Designing a minibinder for a Roadblock/LAMTOR2 domain-containing protein

The target, a Roadblock/LAMTOR2 domain-containing protein from unclassified Planctomycetota, or possibly one domain of it: MTINKIARTVFDSFQNSDIVLTILDRGGSYVSNKVEVFERVFSRQELLANLCGRIDDGCEPLLAQIGDYAVAATGFSANGSFGGYAVMLLPGCNLEKAVGCSDFIEIILSQITLLAERAVQDSQVPGLDYQAQLQTESVLN

The starting minibinder, 72 residues long: QSRLRLLKALYEVEEELEEQEENGEAVWTAFRDGDVPVIIVRLDRRIIRYLKRMLRKMREREEEEEEEEEEQ

Predicted complex (target, then binder):
């Protein structure tokens, strides 16, 4: 399963926003709706690895200030296991403003993770419902 | 300025939450990546609530200081 499918689903829901969205897999590969902005902020791979490592260690969701950018990030699950990371850059926003809007940011992050999880489920097949179908048959039987 | 205010607020939040986490990195951290300053904070309702309160308090203090300077 590739992160391109996940990213497409998520980005379609945010087409009319200035939010810079990036989906990463466990290996550090990523797809962004504004890759030039993302790569400007995360030009050093050590920073991105640090952010992901903190999410792995339980610092999620997180808010960050990186230079002049406010950042929000979280991990998401796929098929009951870790699926990847979602990183949101908020141009024109600093961390103090992001803290003031934290309820809204939490809602956006939750929407992103839900869309990512559903995109993984939908991409697994014509048999995406196969495991759900097996579970349903098990319960009924 | 805004960054220094944020750091001071984070230190005060950490003191207020004394028993929050045994490893301080679970609450917030600050470092430099090359020349780029970085602050990371966990988006947790308790941490954010205290952080909002401290930031508001510091802004009010700054506004009082500006008013006093203008009166002089």
């Amino acid at each position: 399963m590739t992160i391109n499918k996940i990213a497409r689903t998520v980005f379609d829901s945010f087409q009319n926003s200035d939010i810079v969205l990036t989906i990463l897999d466990r290996g550090g590969s990523y797809v962004s709706n504004k890759v030039e902005v993302f790569e400007r902020v995360f030009s050093r791979q050590e920073l991105l690895a640090n952010l992901c490592g903190r999410i792995d260690d339980g610092c999620e969701p997180l808010l960050a200030q990186i230079g002049d950018y406010a950042v929000a990030a979280t991990g998401f699950s796929a098929n009951g296991s870790f699926g990847g990371y979602a990183v949101m850059l908020l141009p024109g926003c600093n961390l103090e403003k992001a803290v003031g809007c934290s309820d809204f940011i939490e809602i956006i992050l939750s929407q992103i993770t839900l869309l990512a999880e559903r995109a993984v489920q939908d991409s697994q097949v014509p048999g995406l419902d196969y495991q759900a179908q097996l579970q349903t048959e098990s319960v009924l039987n | 300025q805004s960054r220094l205010r944020l750091l001071k607020a984070l230190y005060e939040v950490e003191e207020e939450l004394e028993e929050q986490e045994e490893n301080g990195e679970a609450v917030w951290t600050a470092f430099r990546d090359g020349d780029v300053p970085v602050i990371i904070v966990r988006l947790d309702r308790r941490i954010i609530r205290y952080l909002k309160r401290m930031l508001r308090k510091m802004r009010e203090r700054e506004e009082e200081e500006e008013e006093e300077e203008e009166e002089q």

The site centres on a target strand, L62 to I66, which pairs with the binder's second strand through backbone hydrogen bonds. On one side, the binder's first strand faces target R44, L47 and R54. On the other, its two helices meet target L95, E96 and V99.

All structures here are models, and the effects on binding are estimates that no experiment has tested. Each round applies mutations to the working design, the best binder so far.

1. What do I40K and K52H do to the starting design? Binder I40, on the second strand, rests against target R54 and L62, while K52, on the second helix, touches target V99 and G100. Prediction: The pair is predicted to destabilize the complex greatly, and the starting design stays. No reliable bound pose emerges. A lysine at 40 may be a poor fit because it brings positive charge to a partly nonpolar spot beside an arginine.

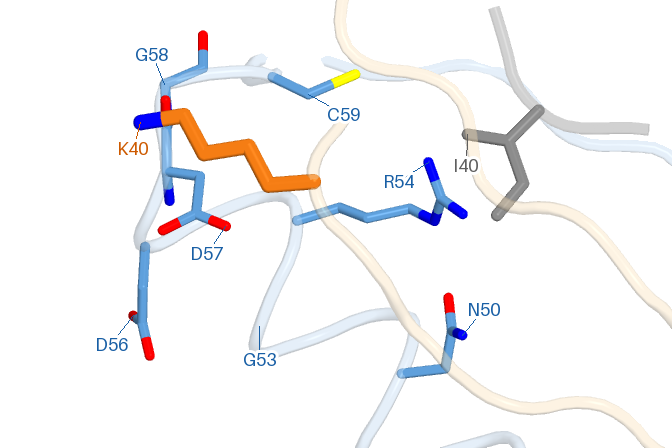
I40K laid onto the starting pose, with the old side chain gray, the new one orange, and target residues including N50, R54 and C59 blue. Here and below, any dashes link polar atoms that lie close in one sampled model; the discussion ignores those that don't recur across predictions.

2. How does the binder respond to R5F, V41I, R42Y and L51V? Its R5 forms a salt bridge with target E96, V41 touches target L63 and L95, R42 meets target C59, and L51 lies against target V99. Prediction: Predicted affinity falls, and the set is dropped. F5 has no lasting contact, and I41 keeps its backbone bond to target L63 but loses the packing there. These losses probably outweigh Y42's added contact with target E60; V51 still reaches target V99.

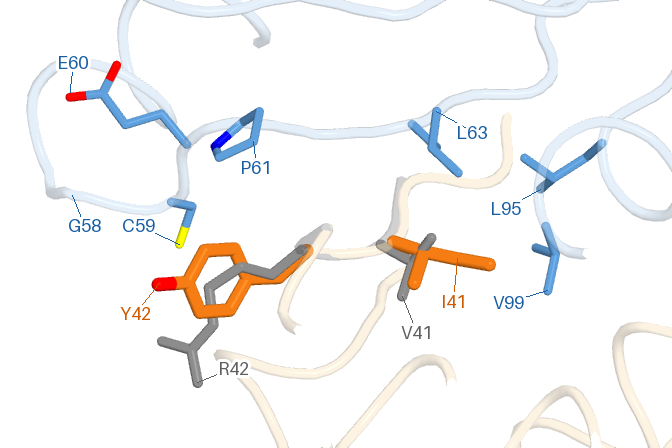
V41I and R42Y with target C59, E60, L63 and L95.

3. What about R3E, L51D, K52L and R59K, all in the binder's helices? R3 grazes target Q65, L51 and K52 share target V99, K52 also touches target G100, and R59 pairs with target E96. Prediction: A large decrease in predicted affinity rules these out. The variant cannot be placed with confidence. One plausible cost is D51, since a carboxylate pressed against valine gives up water without gaining a polar partner.

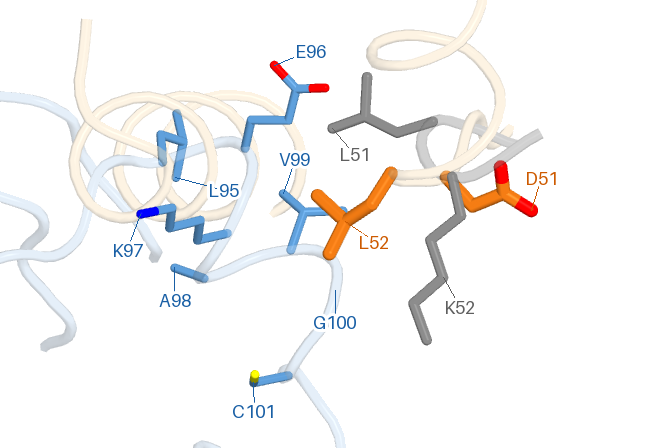
K52L and L51D overlaid on the starting pose, near target L95, E96, V99 and G100.

4. Where do V38I, I40L, R42N and K52V lead? Along the binder's second strand, V38 contacts target L47 and I66, I40 target R54 and L62, and R42 target C59. Binder K52 covers target V99 and G100. Prediction: They are predicted to diminish binding sharply and are discarded. With no dependable pose, contacts cannot explain why. Even similar side chains differ in shape, so altering several along the pairing strand may spoil its fit.

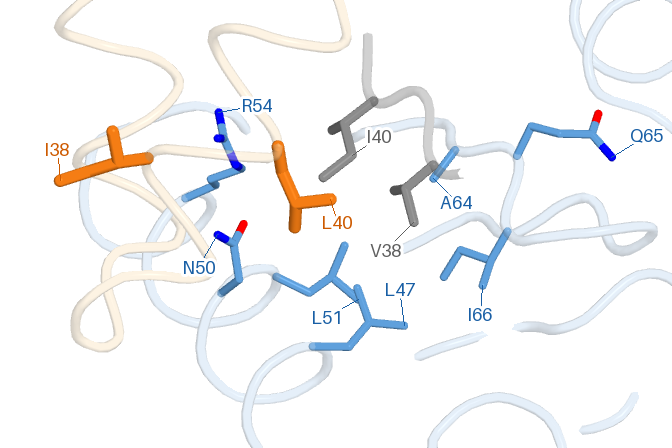
I40L and V38I superimposed on the starting pose, with target L47, L51, R54 and I66.

5. What follows from L6Y, V41I and I48K? Binder L6 sits against target L95, V41 against target L63 and L95, and I48 against target V99. Prediction: Predicted affinity falls steeply, leaving the working design unchanged. Yet Y6 adds target E96, K48 forms salt bridges with target D103 and E106, and binder K52 also pairs with D103. Exposed salt bridges may be poor compensation for the nonpolar packing lost between position 41 and target L63, and between 48 and target V99.

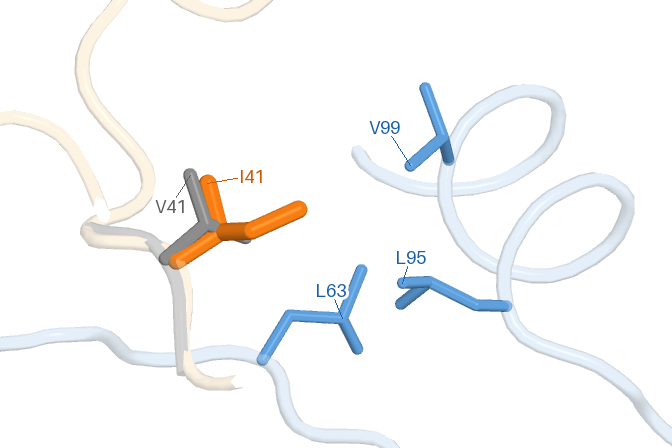
V41I beside target L63, L95 and V99.

6. What happens with Q1S and L6M? Binder Q1 has no regular partner, and L6, on the first helix, touches target L95. Prediction: This pair is predicted to stabilize the complex, and both mutations enter the working design. S1 remains free, while M6 spans target L95 and E96. Methionine's longer, flexible chain may follow this helical surface more closely, although its effect is not separated from that of S1.

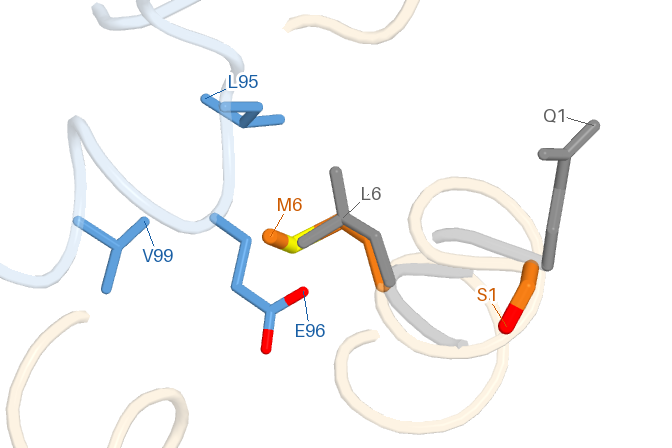
L6M and Q1S, shown with target L95, E96 and V99.

7. How do T29S, V41I, L55K and R59K compare with that design? Binder T29 leans on target R54 and V41 on target L63. L55 packs against target E96, with which R59 forms a salt bridge. Prediction: Predicted affinity decreases, so none is kept. S29 hydrogen-bonds to target R54, and I41 shifts its packing from target L63 to L95. K55 gains a bridge to target E96 as K59 loses one, which may amount to moving a charge pair at the price of a leucine.

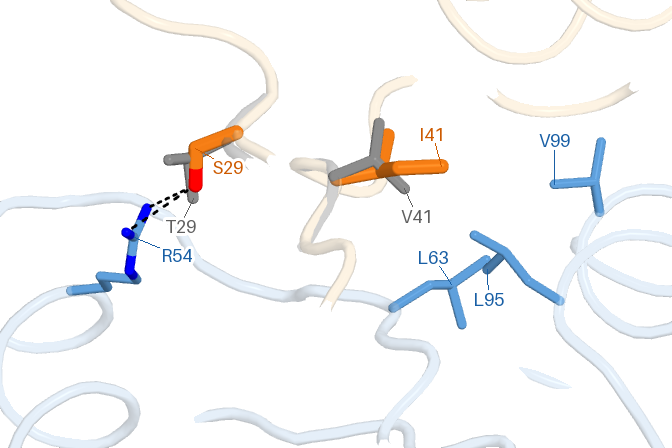
V41I and T29S with target R54, L63 and L95.

8. What comes of T29D, D33V and R42K? Binder T29 touches target R54, and R42 target C59. D33 contacts target L47 and pairs with target R44, close to the like charge of target E46. Prediction: Predicted affinity rises, and all three are carried forward. D29 forms a salt bridge with target R54, V33 packs against target R44 and L47, and K42 adds a hydrogen bond to the backbone of target G58. Better charge matching along the first strand is a likely contributor, even as binder V38 loses packing.

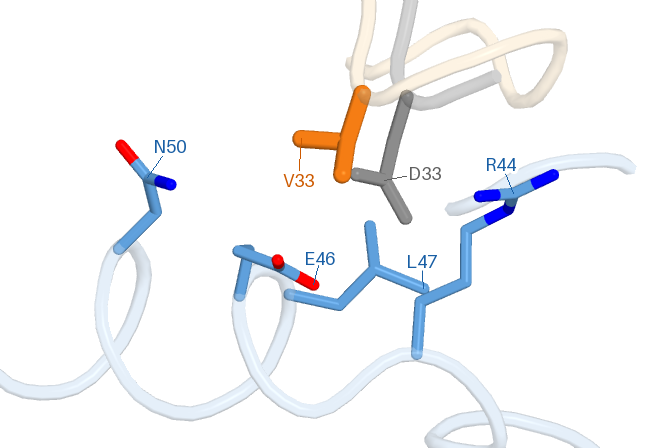
D33V among target R44, E46, L47 and N50.

9. What should we expect from F31K, P37V, L43V and I48T? Binder F31 now touches target N50, and P37 makes a backbone bond with target G67. L43 nestles among target P61, L62, L63 and E106, while I48 only brushes the target. Prediction: The combination is predicted to destabilize the complex severely and is set aside. V43 retains its contacts and T48 meets target S102, but K31 and V37 hardly reach the target. The missing bond to target G67 suggests that this end of the strand pairing loosens.

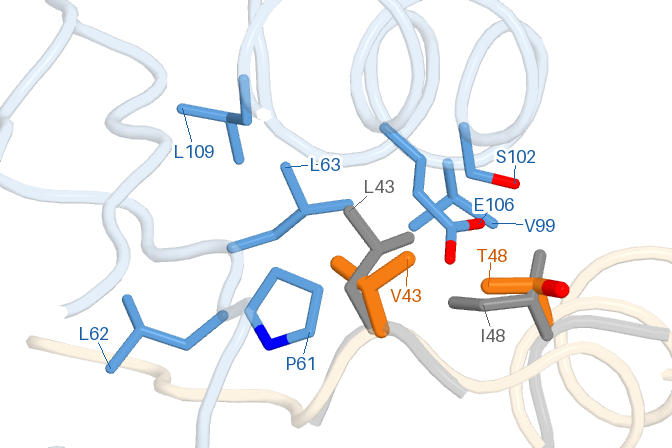
L43V and I48T with target P61, L63, S102 and E106.

10. And V33L, P37V and K42L? Binder V33 lies against target R44 and L47, P37 bonds to target G67, and K42 engages target G58 and C59. Prediction: Predicted affinity is essentially unchanged, and the working design stands. L33 makes a backbone hydrogen bond to target R44, V37 preserves the bond to target G67, and L42 trades the bond to target G58 for packing on E60. Small gains and losses may cancel.

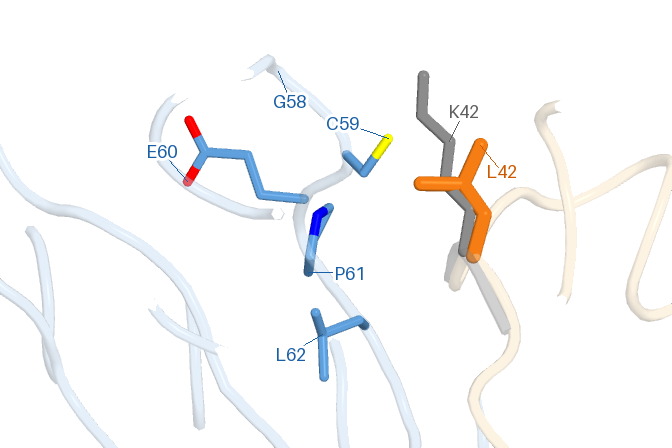
K42L alongside target G58, C59 and E60.

11. Which way do S2R and F31E move things? Binder S2 hydrogen-bonds to target N94 and E96, and F31 rests on target N50. Prediction: They are predicted to diminish binding and are not adopted. E31 hydrogen-bonds to target N50, but R2 merely skims target N94, and binder R5 stops packing on target E96. A short hydroxyl side chain may position the start of the first helix better than a long arginine.

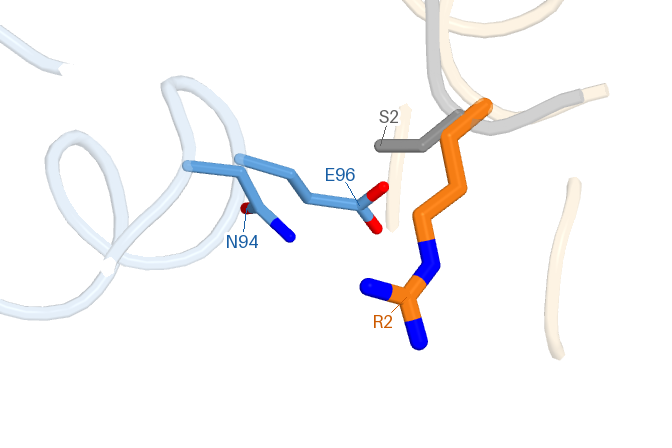
S2R with target N94 and E96.

12. What is the effect of M6F, D29V, D35E and K52R? Binder M6 covers target L95 and E96, and K52 target V99 and G100. D29 and D35 form salt bridges with target R54 and R44, respectively. Prediction: A fall in predicted affinity keeps this set out. Both bridges disappear, and F6 finds no stable contact. R52 gains hydrogen bonds to target V99, G100 and S102, apparently too little to offset those losses.

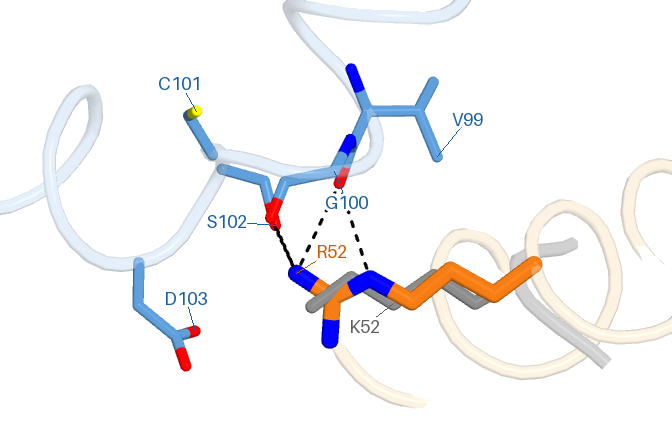
K52R near target V99, G100 and S102.

13. How do R5K and V38P fare? Binder R5 both packs and pairs its charge with target E96, whereas V38 has only glancing contact with target L47, Q65 and I66. Prediction: Predicted affinity decreases greatly, and neither is retained. No trustworthy pose is found. Proline lacks a backbone NH and restricts backbone angles, so it could distort the pairing strand even where the side chain contributes little. The shorter reach of K5 may also matter.

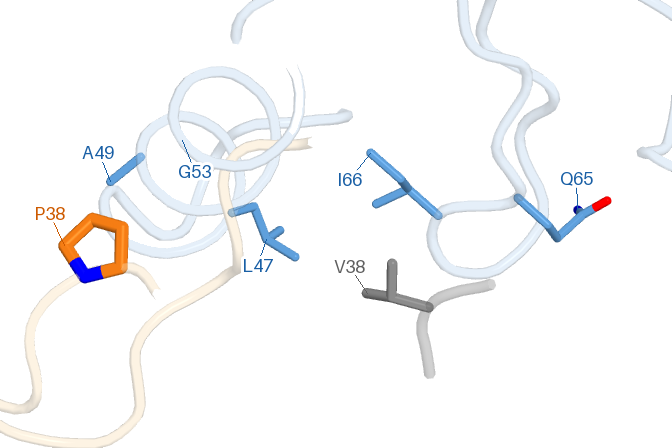
V38P laid onto the working design's pose, with target L47, Q65 and I66.

14. What do A26G, F31Y, V36I and M58L bring? Binder A26 and M58 have no consistent target contact. F31 meets target N50, and V36 touches target L47 and I66. Prediction: Together they are predicted to boost binding, and all join the working design. The G26 backbone hydrogen-bonds to target R54, Y31 and I36 keep the same partners, and L58 stays off the interface. Binder I40 also gains target L51. A more flexible loop and fuller packing may both help, but no mutation can be credited alone.

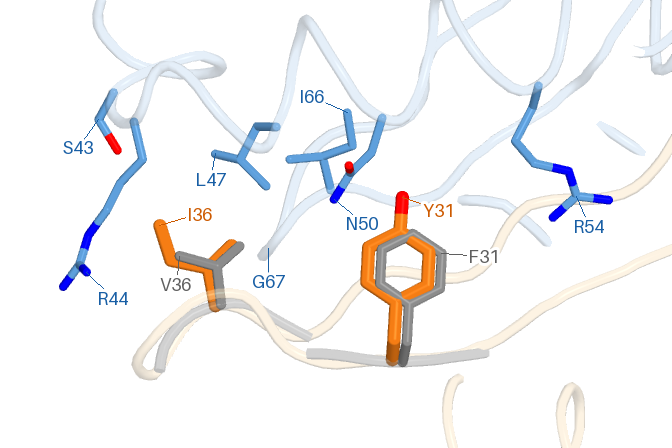
V36I and F31Y with target L47, N50 and I66.

15. What changes with G26Q, Y31S and I40V? Binder G26 bonds to target R54, Y31 lies on target N50, and I40 contacts target L51 and L62. Prediction: These mutations are predicted to destabilize the complex and are left behind. Q26 loses the hydrogen bond, S31 no longer packs on target N50, and V40 reaches only target L62. The smaller side chains at 31 and 40 probably leave the surface less well covered.

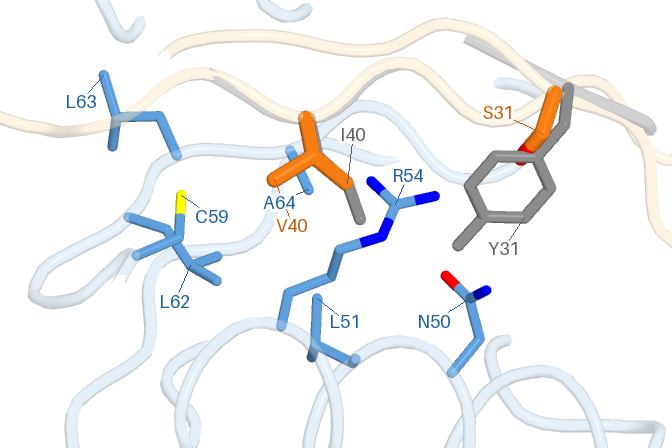
I40V and Y31S with target N50, L51, R54 and L62.

16. Where do V33S and P37Y leave the design? Binder V33 touches target R44, E46 and L47, while P37 packs against target G67 and bonds to its backbone. Prediction: Predicted affinity holds about level, so the working design is retained. S33 hydrogen-bonds to target R44 and E46, and Y37 keeps the backbone bond. A neutral hydroxyl seems to suit this mixed-charge patch about as well as valine does.

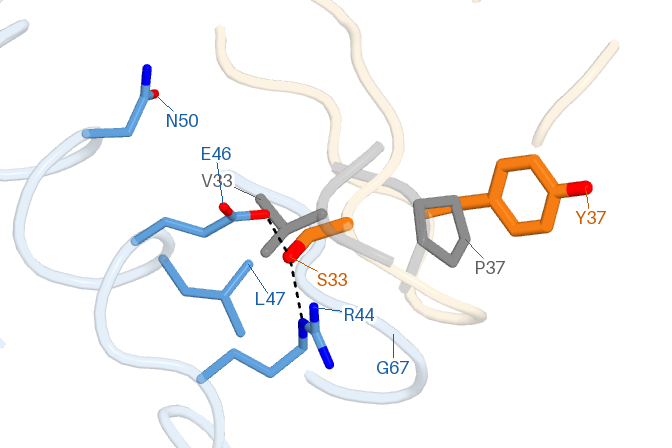
V33S and P37Y with target R44, E46, L47 and G67.

17. What results from V33A, K42L, L43Y and R59K? Binder V33 contacts target R44, E46 and L47, K42 target G58 and C59, and R59 target E96. L43 fits among target P61, L62, L63 and E106. Prediction: There is a steep fall in predicted affinity, and the set is rejected. The models settle on no clear pose. Tyrosine may be too bulky for the space around position 43, though the other mutations could share the blame.

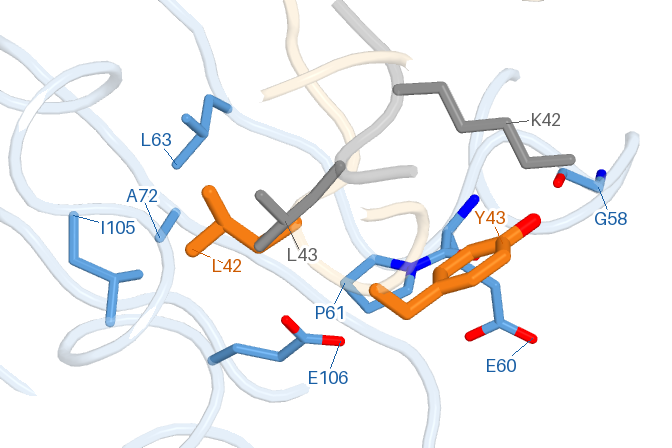
K42L and L43Y overlaid on the working design's pose, near target G58, P61, L63 and E106.

18. How does the complex respond to G26D, V33N, L55P and R59Q? Binder G26 bonds to target R54, V33 meets target R44, E46 and L47, and both L55 and R59 engage target E96. Prediction: The changes are predicted to diminish binding greatly and are not kept. There is no convincing pose to inspect. Proline probably disrupts the second helix, and glutamine at 59 cannot form a salt bridge.

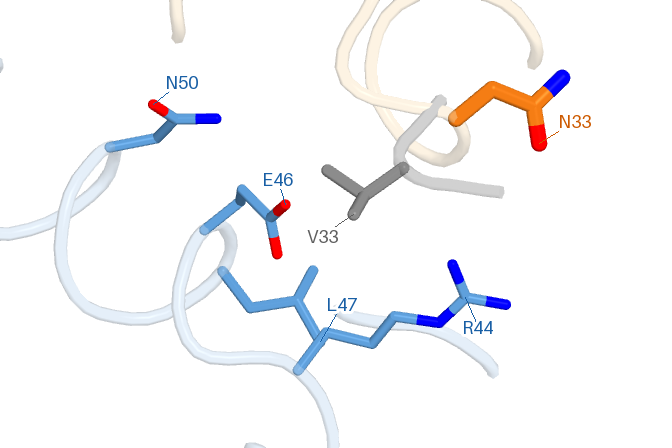
V33N superimposed on the working design's pose, with target R44, E46, L47 and N50.

The best design overall comes from round 14 and carries Q1S, L6M, A26G, T29D, F31Y, D33V, V36I, R42K and M58L. Its predicted affinity is far higher than that of the starting design, and its interface is modeled with confidence.

Its sequence: SSRLRMLKALYEVEEELEEQEENGEGVWDAYRVGDIPVIIVKLDRRIIRYLKRMLRKLREREEEEEEEEEEQ

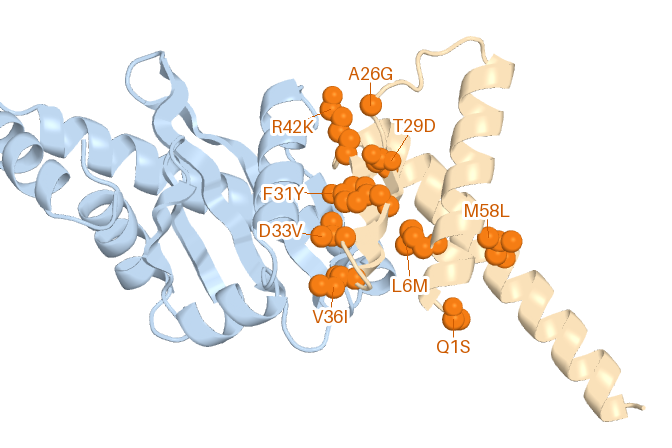
The final complex, with the target pale blue, the binder pale orange, and side chains that differ from the start as orange spheres.

What, then, does this target want? The predictions favor an unbroken strand pairing, with the backbones of binder positions 37, 39, 41 and 43 bonded to target G67, Q65, L63 and P61. Aliphatic side chains support it: I36, I39, I40, V41 and L43. Shape appears to matter, since every variant with isoleucine at 41 loses packing on target L63.

Around target R54, the predictions favor an aspartate at binder position 29 and a glycine at 26, with an aromatic ring at 31 over target N50. Position 33 accommodates uncharged valine, leucine or serine by target R44 and E46. Across the site, binder M6, L51, K52 and L55 cover the target helix from L95 to G100, while a serine at 2 and arginines at 5 and 59 supply polar partners for target E96.

The predictions disfavor designs with proline at binder position 38 or 55, charge at the nonpolar positions 40, 48 or 51, or a large ring at 43. Because every round changes several residues, these preferences remain inferences. New salt bridges and hydrogen bonds appear in losing variants too, so each should be weighed against the packing and backbone pairing given up for it.